Mutations in an antibody Fv directed against endoribonuclease L-PSP

The target was endoribonuclease L-PSP: MRDRAQHIAGRAMTDIVRSAPEIGYLSPQSFAELGISQTVTAGGTVYVSGIAPLTPEFDVVGPDLAEQLRFVLDVLDRSLVAAGTDRTRLVAWTIYARDLTALSGCLPMLRDWVGEHRPASTWIGAAGFIHPAQLIELTATAVI

The starting Fv, with heavy (HC) and light (LC) chains each numbered sequentially, was: VH: QVQLQQWGAGLLKPSETLSLTCGVYGETSILVYWSWVRQPPGKRLEWIGEIDRSGSTNYHPSLKSRVTISLDMSKNQFSLNLTSVTAADTAVYFCARRLLVLRGPFRPWGQGTLVTVSS VL: DIQMTQSPSFVSASVGDRVTITCRASQGIDDYLAWYQQKPGKAPKLVIYAADKLKSGVPSRFSGSGSGTEFTLTISSLQPEDFATYYCQHSYNGVSFGQGTKLEIK

Backbone model:
């Protein structure tokens, strides 16, 4: 197939692939309305937009930090898979949280999620998010 | 999870000013417009206008000269003023949240207020 | 100004029937279309947004389709609580509503 052959042979290092897959998170239409790609792949690097704990209708998934973080990590996993990679290829992430002490209470969940494939990690305290009940947001970088 | 409740006077004489207030209860994302929609008896819904969190307004051209929509963030309320009313302004008035995302639907709606302008 | 025209104006149907309501836009609106259910004396309720997305909590017997200028709302198996007037609404370069379709249960 021309597209498959061109993808492998002719599109490597200069191509930018922008994607917003249907993975049970914000819709492709919502990403387009916001002027955002869910992921961008360039030069073998996958850039993942900030993942918020929001339903497709822009409501928070639940009131608890652990619930919100679990959702965000599940979406991250599905985002990486949709981009042709996986959590073992995660290079870096930044975790924005309203309360860093509460985030430290979630360390077992984070540790178990990454396993031996520990990313470069940054934690930032955030004053606010697009929803006042949102407690966390995560952005990430991976390689194909 | 967000709810709207509205209040204001429902019986007016011609030339008076219609004034309605909508209270916003619960939390919502910042990606919203606060809107007013009316429905004359037995007729279709008619969008009046809306205001965003920055205070920027957009009004239906046919009503623009008579309409003011205001936002009071300290009270979580927004309001409608329609000046110089006539019998043609008799309708049920709804406040509603229009989403900036999801292709701009209205949800939720207030309970509605019948405004009657005597002839 | 984009005109929204619904058909039919009235539907009379029995419980269990499949019902289809059409909305036509006077110019292209991509998928900037929503469907509402309104019962007498009540505010409209959102059923479908973005032409084909079912609002959370709405029964799966409701579905939407279309893009551009022609859109449909389908109720696959009509229930007694579906008696209402249905409106389409666009938000493409402005906001306006269709004239409504009244669904009567036999």
């Amino acid at each position: 197939m021309r597209d498959r052959a061109q993808h492998i042979a002719g599109r490597a290092m200069t191509d930018i692939v922008r994607s917003a897959p249907e993975i049970g998170y914000l819709s492709p239409q919502s990403f387009a309305e916001l002027g955002i790609s869910q992921t961008v792949t360039a030069g073998g690097t996958v850039y993942v937009s900030g993942i918020a704990p929001l339903t497709p209708e822009f409501d928070v998934v639940g009131p608890d930090l652990a619930e919100q973080l679990r959702f965000v990590l599940d979406v991250l996993d599905r985002s990486l898979v949709a981009a042709g990679t996986d959590r073992t290829r995660l290079v870096a992430w930044t975790i924005y949280a309203r309360d860093l002490t509460a985030l430290s209470g979630c360390l077992p969940m984070l540790r178990d999620w990454v396993g031996e494939h520990r990313p470069a990690s940054t934690w930032i305290g955030a004053a606010g998010f697009i929803h006042p009940a949102q407690l966390i947001e995560l952005t990430a970088t991976a390689v194909i | 999870q967000v709810q709207l409740q509205q209040w204001g006077a429902g019986l007016l004489k011609p030339s008076e000013t219609l004034s309605l207030t909508c209270g916003v209860y619960g939390e919502t994302s910042i990606l919203v417009y606060w809107s007013w929609v009316r429905q004359p008896p037995g007729k279709r819904l008619e969008w009046i206008g809306e205001i965003d969190r920055s205070g920027s307004t957009n009004y239906h051209p046919s009503l623009k000269s008579r309409v003011t929509i205001s936002l009071d963030m300290s009270k979580n309320q927004f309001s409608l003023n329609l000046t110089s009313v006539t019998a043609a302004d008799t309708a049920v008035y709804f406040c509603a949240r229009r989403l900036l995302v999801l292709r701009g639907p209205f949800r939720p709606w207030g309970q509605g207020t019948l405004v009657t302008v005597s002839s | 100004d984009i005109q929204m025209t619904q058909s039919p104006s009235f539907v009379s149907a029995s419980v269990g029937d499949r019902v289809t309501i059409t909305c036509r836009a006077s110019q292209g609106i991509d998928d900037y279309l929503a469907w509402y259910q309104q019962k007498p004396g009540k505010a409209p309720k959102l059923v479908i947004y973005a032409a084909d997305k079912l609002k959370s909590g709405v029964p799966s017997r409701f579905s939407g389709s279309g893009s551009g200028t022609e859109f449909t709302l389908t109720i696959s198996s009509l229930q007694p609580e579906d008696f209402a007037t249905y409106y389409c609404q666009h938000s493409y370069n402005g906001v306006s509503f269709g004239q409504g379709t009244k669904l009567e249960i036999k």

All structures and changes in binding described here were predicted, not measured.

The first candidate, HC T28Y in CDR-H1, was predicted to destabilize the complex and was dropped. The threonine had only grazed target H131 and P132. With tyrosine the complex could not be modelled reliably, so no new contacts were available to explain the result.

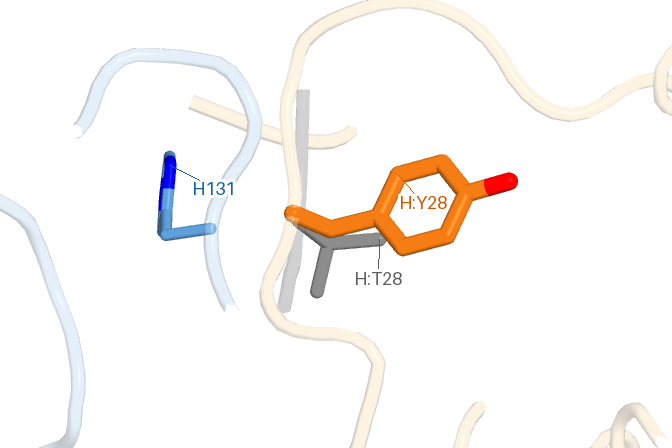
HC T28Y near target H131, with the old side chain in gray, the new one in orange and the target in blue. Only one of the repeated predictions is pictured each time, with dashes for its possible hydrogen bonds; the text counts only contacts that most of the models share.

HC I30F with LC Y49F performed about as well in silico as the starting design, which was retained. HC F30 kept the backbone-to-backbone hydrogen bond and packing with target I130 and also reached P132, while HC L31 gained packing on I130. Framework residue LC F49, however, only brushed target E57, against which the tyrosine had rested. The gains and the loss may have offset each other.

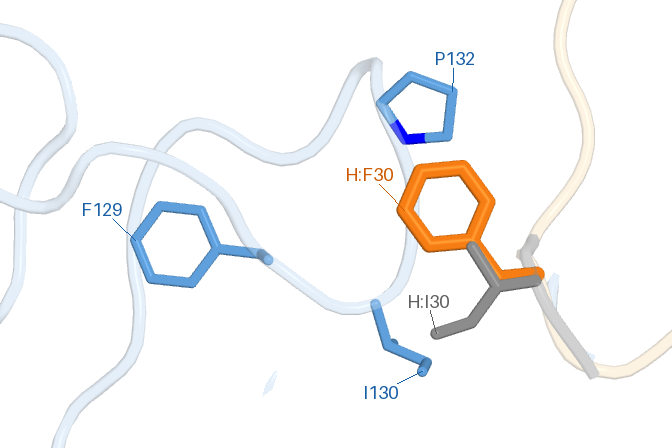
HC I30F with target F129, I130 and P132.

The CDR-H3 pair HC V101I and HC L102I was computed to be neutral and was not adopted. HC I101 still lay against target L34 and F58, adding packing on E33 and a backbone hydrogen bond to S30. HC I102 kept target F58 but lost its E57 contact and its backbone bond to E33. Other contacts shifted in both directions, suggesting that the isoleucines rearranged the interface without net benefit.

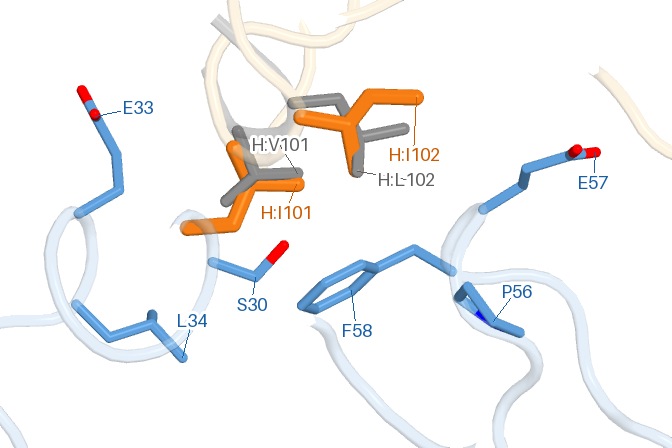
HC V101I and HC L102I with target S30, E33, L34, E57 and F58.

HC R103K with LC Y49N underperformed the starting design in silico. The arginine had packed against target Q29 and E33, forming a salt bridge and a backbone hydrogen bond with the latter, and the tyrosine had covered target E57. Shorter side chains may have served these contacts poorly, but no dependable structure emerged, and neither mutation could be singled out.

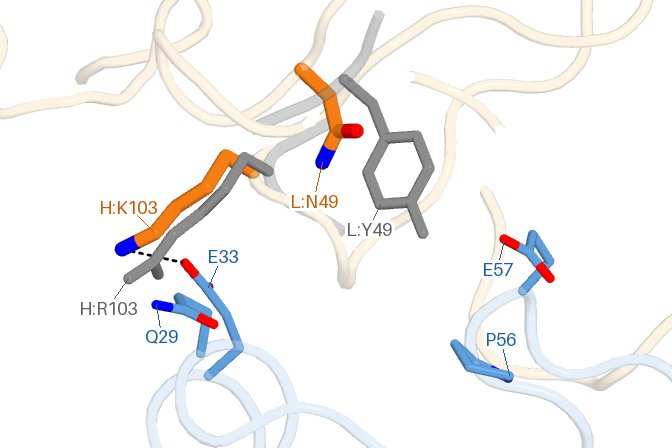
HC R103K and LC Y49N with target Q29, E33, P56 and E57.

LC S56A in CDR-L2 left predicted stability essentially unchanged, and the starting design stood. Both residues hydrogen-bonded to target E57 through the backbone, which probably made the serine hydroxyl dispensable.

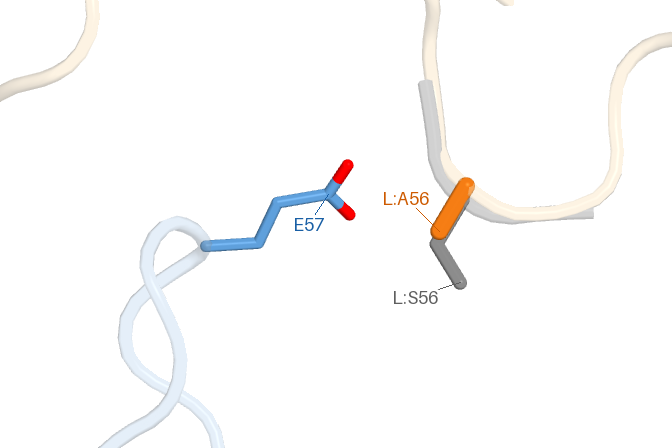
LC S56A beside target E57.

HC E27M with LC D31S was predicted to stabilize the complex and became the best design so far. The glutamate had packed against target P132, whereas methionine covered both P132 and A133, a nonpolar patch suited to its flexible, uncharged side chain. LC S31 gave up a marginal contact with target Q29, and HC S29 lost its packing on H131 in this model. Either the broader packing or the removal of negative charge near an acidic site could have helped.

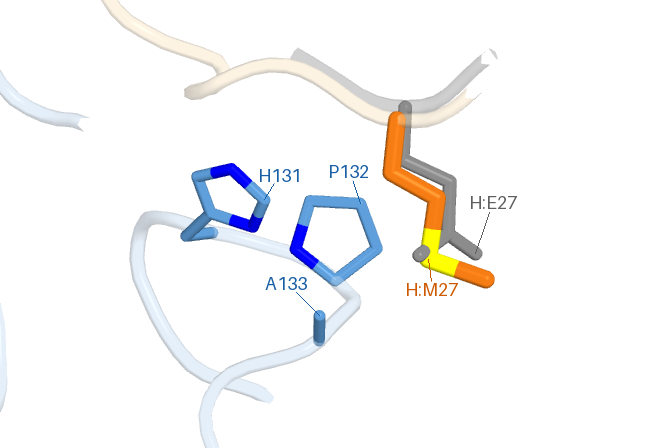
HC E27M with target H131, P132 and A133.

On that background, HC L102P was computed to be favorable and was carried forward. Leucine had contacted target E57 and made a backbone hydrogen bond to E33. Proline, which has no amide hydrogen, lost that bond but lay against both E57 and F58. HC R103 also lost its backbone bond to target E33. Ring packing and a stiffer CDR-H3 plausibly outweighed these losses, and isoleucine would not have restrained the loop as much.

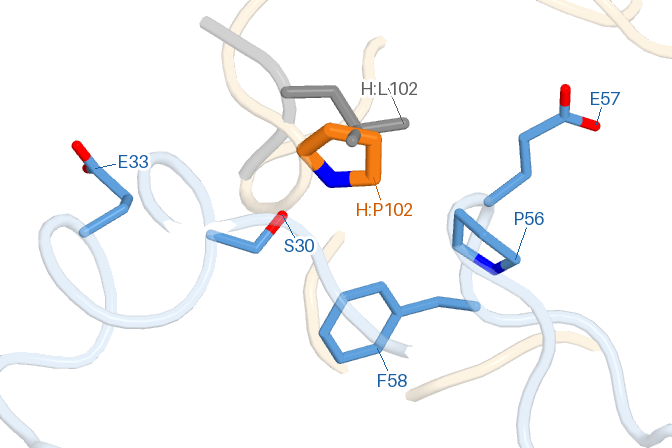
HC L102P with target S30, E33, P56, E57 and F58.

HC S29P with LC K53R outperformed the best design so far in silico, and both mutations were kept. The serine had at most contacted target H131, while proline reached both H131 and F58. LC R53 preserved the lysine's salt bridge to target E22. Elsewhere, HC R107 gained a hydrogen bond to the target E57 backbone and LC Y32 packed against Q29, although HC P102 lost F58. Proline may have helped to preorganize CDR-H1, but its contribution was not isolated.

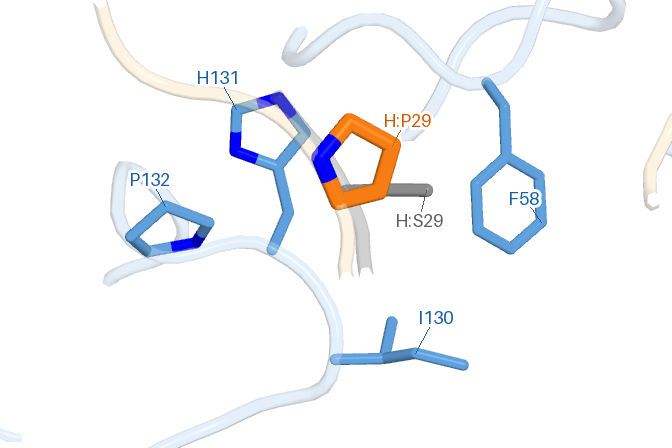
HC S29P with target F58, I130, H131 and P132.

HC T28Y combined with HC V32N was predicted to stabilize the complex, and the pair was adopted. Like threonine, HC Y28 only skimmed target H131 and P132, and neither residue at HC position 32 engaged the target consistently. The changes lay elsewhere: HC P102 regained target F58 as HC P29 lost it, and HC R103 traded its salt bridge with E33 for a backbone hydrogen bond. An indirect effect on loop shape seemed likely. The contrast with HC T28Y alone could have reflected HC N32 or the mutations accumulated in between.

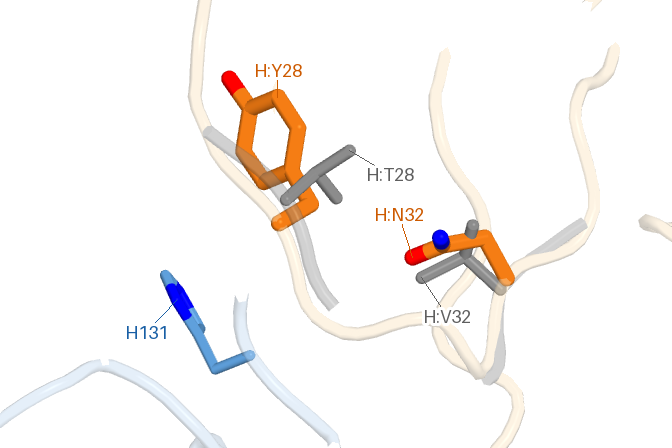
HC T28Y and HC V32N with target H131.

HC R107I with LC Y32L was computed to be strongly unfavorable and was discarded. The arginine had formed salt bridges with target E57 and D59 and a hydrogen bond to the E57 backbone, while the tyrosine had lightly touched Q29 and E33. The new binding geometry was uncertain. Removing a positive charge from beside two carboxylates was a likely cause, though the LC mutation may have contributed.

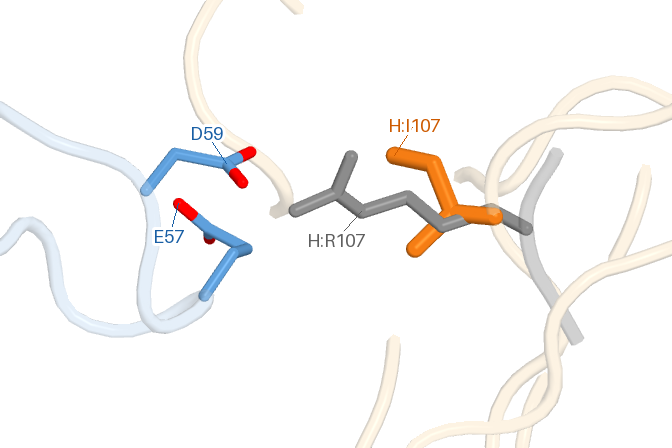
HC R107I with target E57 and D59.

HC R107K with LC S56A was computed to be favorable and became the best design so far. Lysine kept the salt bridges to target E57 and D59, and packed against E57 instead of bonding to its backbone. LC A56 retained its own backbone bond to that residue. Because LC S56A alone had been neutral earlier, the gain probably came from lysine, which may have placed the charge in a better fit.

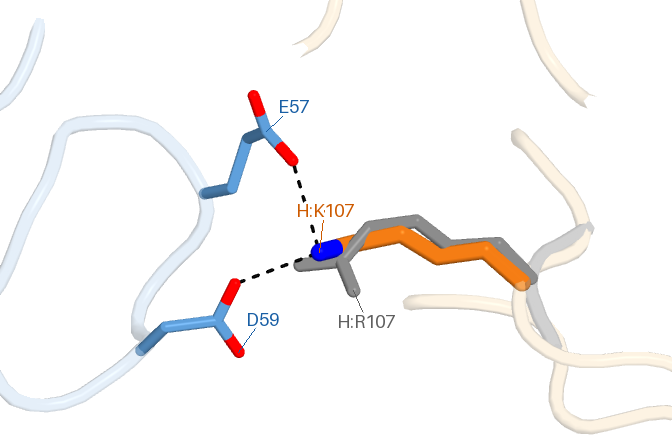
HC R107K with target E57 and D59.

HC Y28F was predicted to destabilize the complex severely, so tyrosine stayed. Neither ring made more than glancing target contact, yet CDR-H1 was disturbed. HC M27 exchanged its backbone hydrogen bond to target H131 for packing, HC P29 left H131, and HC I30 lost its backbone pairing with I130. The hydroxyl may have supported the loop's conformation in this background, although the target contacts did not show how.

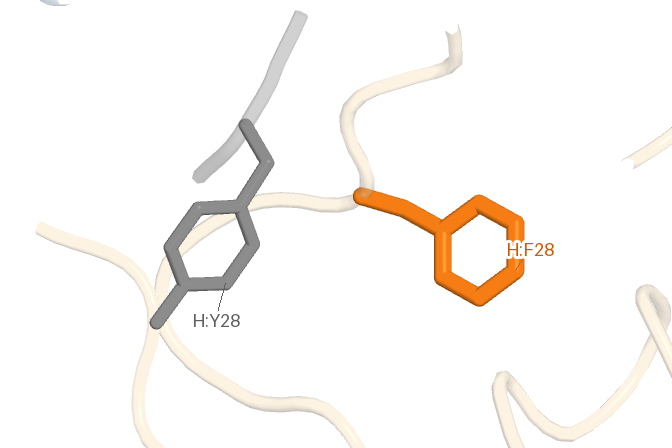
HC Y28F, with the old binder overlaid on the new pose and no target residue near enough to draw.

HC L31P with LC Y32W underperformed by a wide margin in silico and was rejected. Leucine had packed against target F58 and I130, whereas proline merely grazed L34. LC W32 settled against target Q29, and HC Q1 and Y28 found new contacts, but HC M27 and P29 lost interactions with H131 and P132. Losing a hydrophobic anchor while constraining the backbone may have displaced CDR-H1, though the tryptophan's part was unresolved.

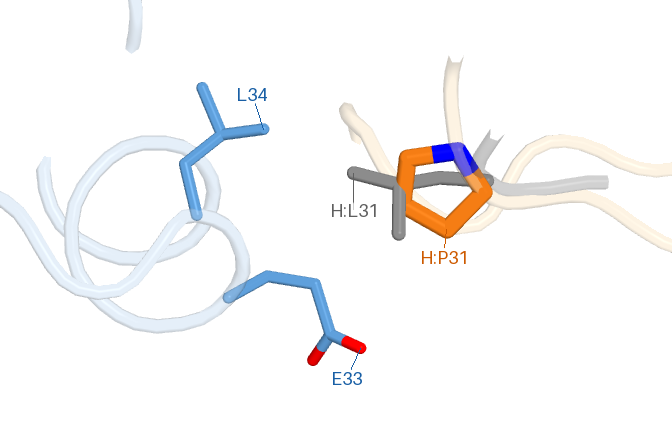
HC L31P with target E33 and L34, with the old binder overlaid on the new pose.

The CDR-L2 pair LC R53L and LC A56R was computed to be highly unfavorable and was not kept. Leucine lost the salt bridge to target E22 and made no lasting contact in its place. LC R56 offered only the backbone bond to target E57 already seen with serine and alanine. HC R103 switched from a backbone bond back to a salt bridge with target E33. The missing E22 pairing was a plausible cause, but a cost from the bulkier LC R56 could not be excluded.

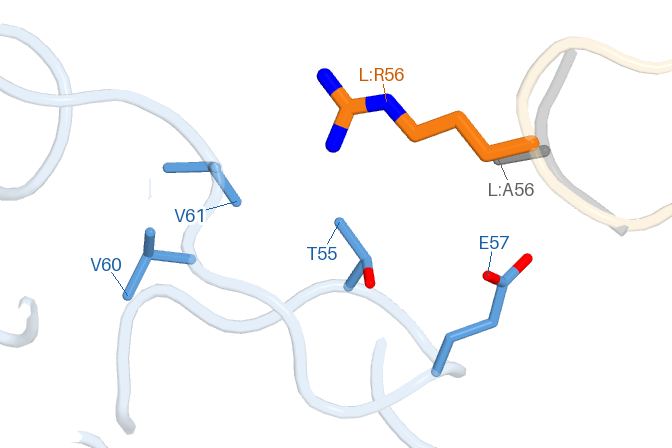
LC A56R with target T55, E57, V60 and V61.

HC L31N with LC Y32I was predicted to destabilize the complex greatly and was set aside. Polar asparagine lost target I130 and scarcely reached F58, while LC I32 kept only a faint contact with Q29. HC M27 lost its backbone bond to target H131, and HC P102 lost F58. This again suggested a need for a sizeable nonpolar side chain at HC position 31, although LC Y32 had again changed alongside it.

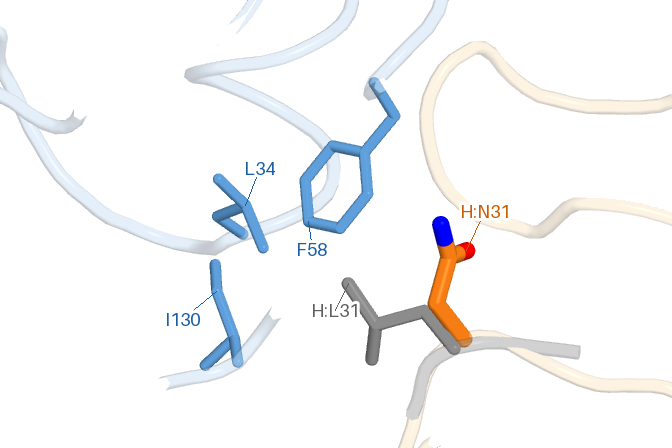
HC L31N with target L34, F58 and I130.

The best design overall carried HC E27M, T28Y, S29P, V32N, L102P and R107K, with LC D31S, K53R and S56A. It far outperformed the starting Fv in silico, and its interface was predicted with confidence.

Its sequence was: VH: QVQLQQWGAGLLKPSETLSLTCGVYGMYPILNYWSWVRQPPGKRLEWIGEIDRSGSTNYHPSLKSRVTISLDMSKNQFSLNLTSVTAADTAVYFCARRLLVPRGPFKPWGQGTLVTVSS VL: DIQMTQSPSFVSASVGDRVTITCRASQGIDSYLAWYQQKPGKAPKLVIYAADRLKAGVPSRFSGSGSGTEFTLTISSLQPEDFATYYCQHSYNGVSFGQGTKLEIK

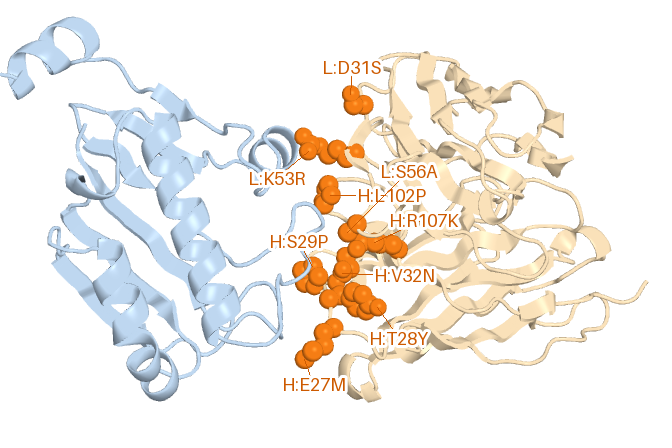
The final complex, with the target in pale blue, the binder in pale orange and the mutated side chains as orange spheres.

Taken together, the predictions favored nonpolar side chains against target L34, F58 and the I130 to A133 loop, supplied by HC M27, P29, I30, L31, V101 and P102. They favored positive charge opposite the acidic residues, with HC K107 at target E57 and D59 and LC R53 at E22. Backbone hydrogen bonds from HC M27, I30 and R103 and from a small residue at LC position 56 completed the interface, along with LC Y49 against target E57. In the final CDR-H1, tyrosine was much preferred to phenylalanine at HC position 28 despite little direct contact. The changes to avoid, each seen only in paired mutations, were removing the charge at HC 107 or LC 53, placing proline or asparagine at HC 31, replacing LC Y32, and combining HC R103K with LC Y49N.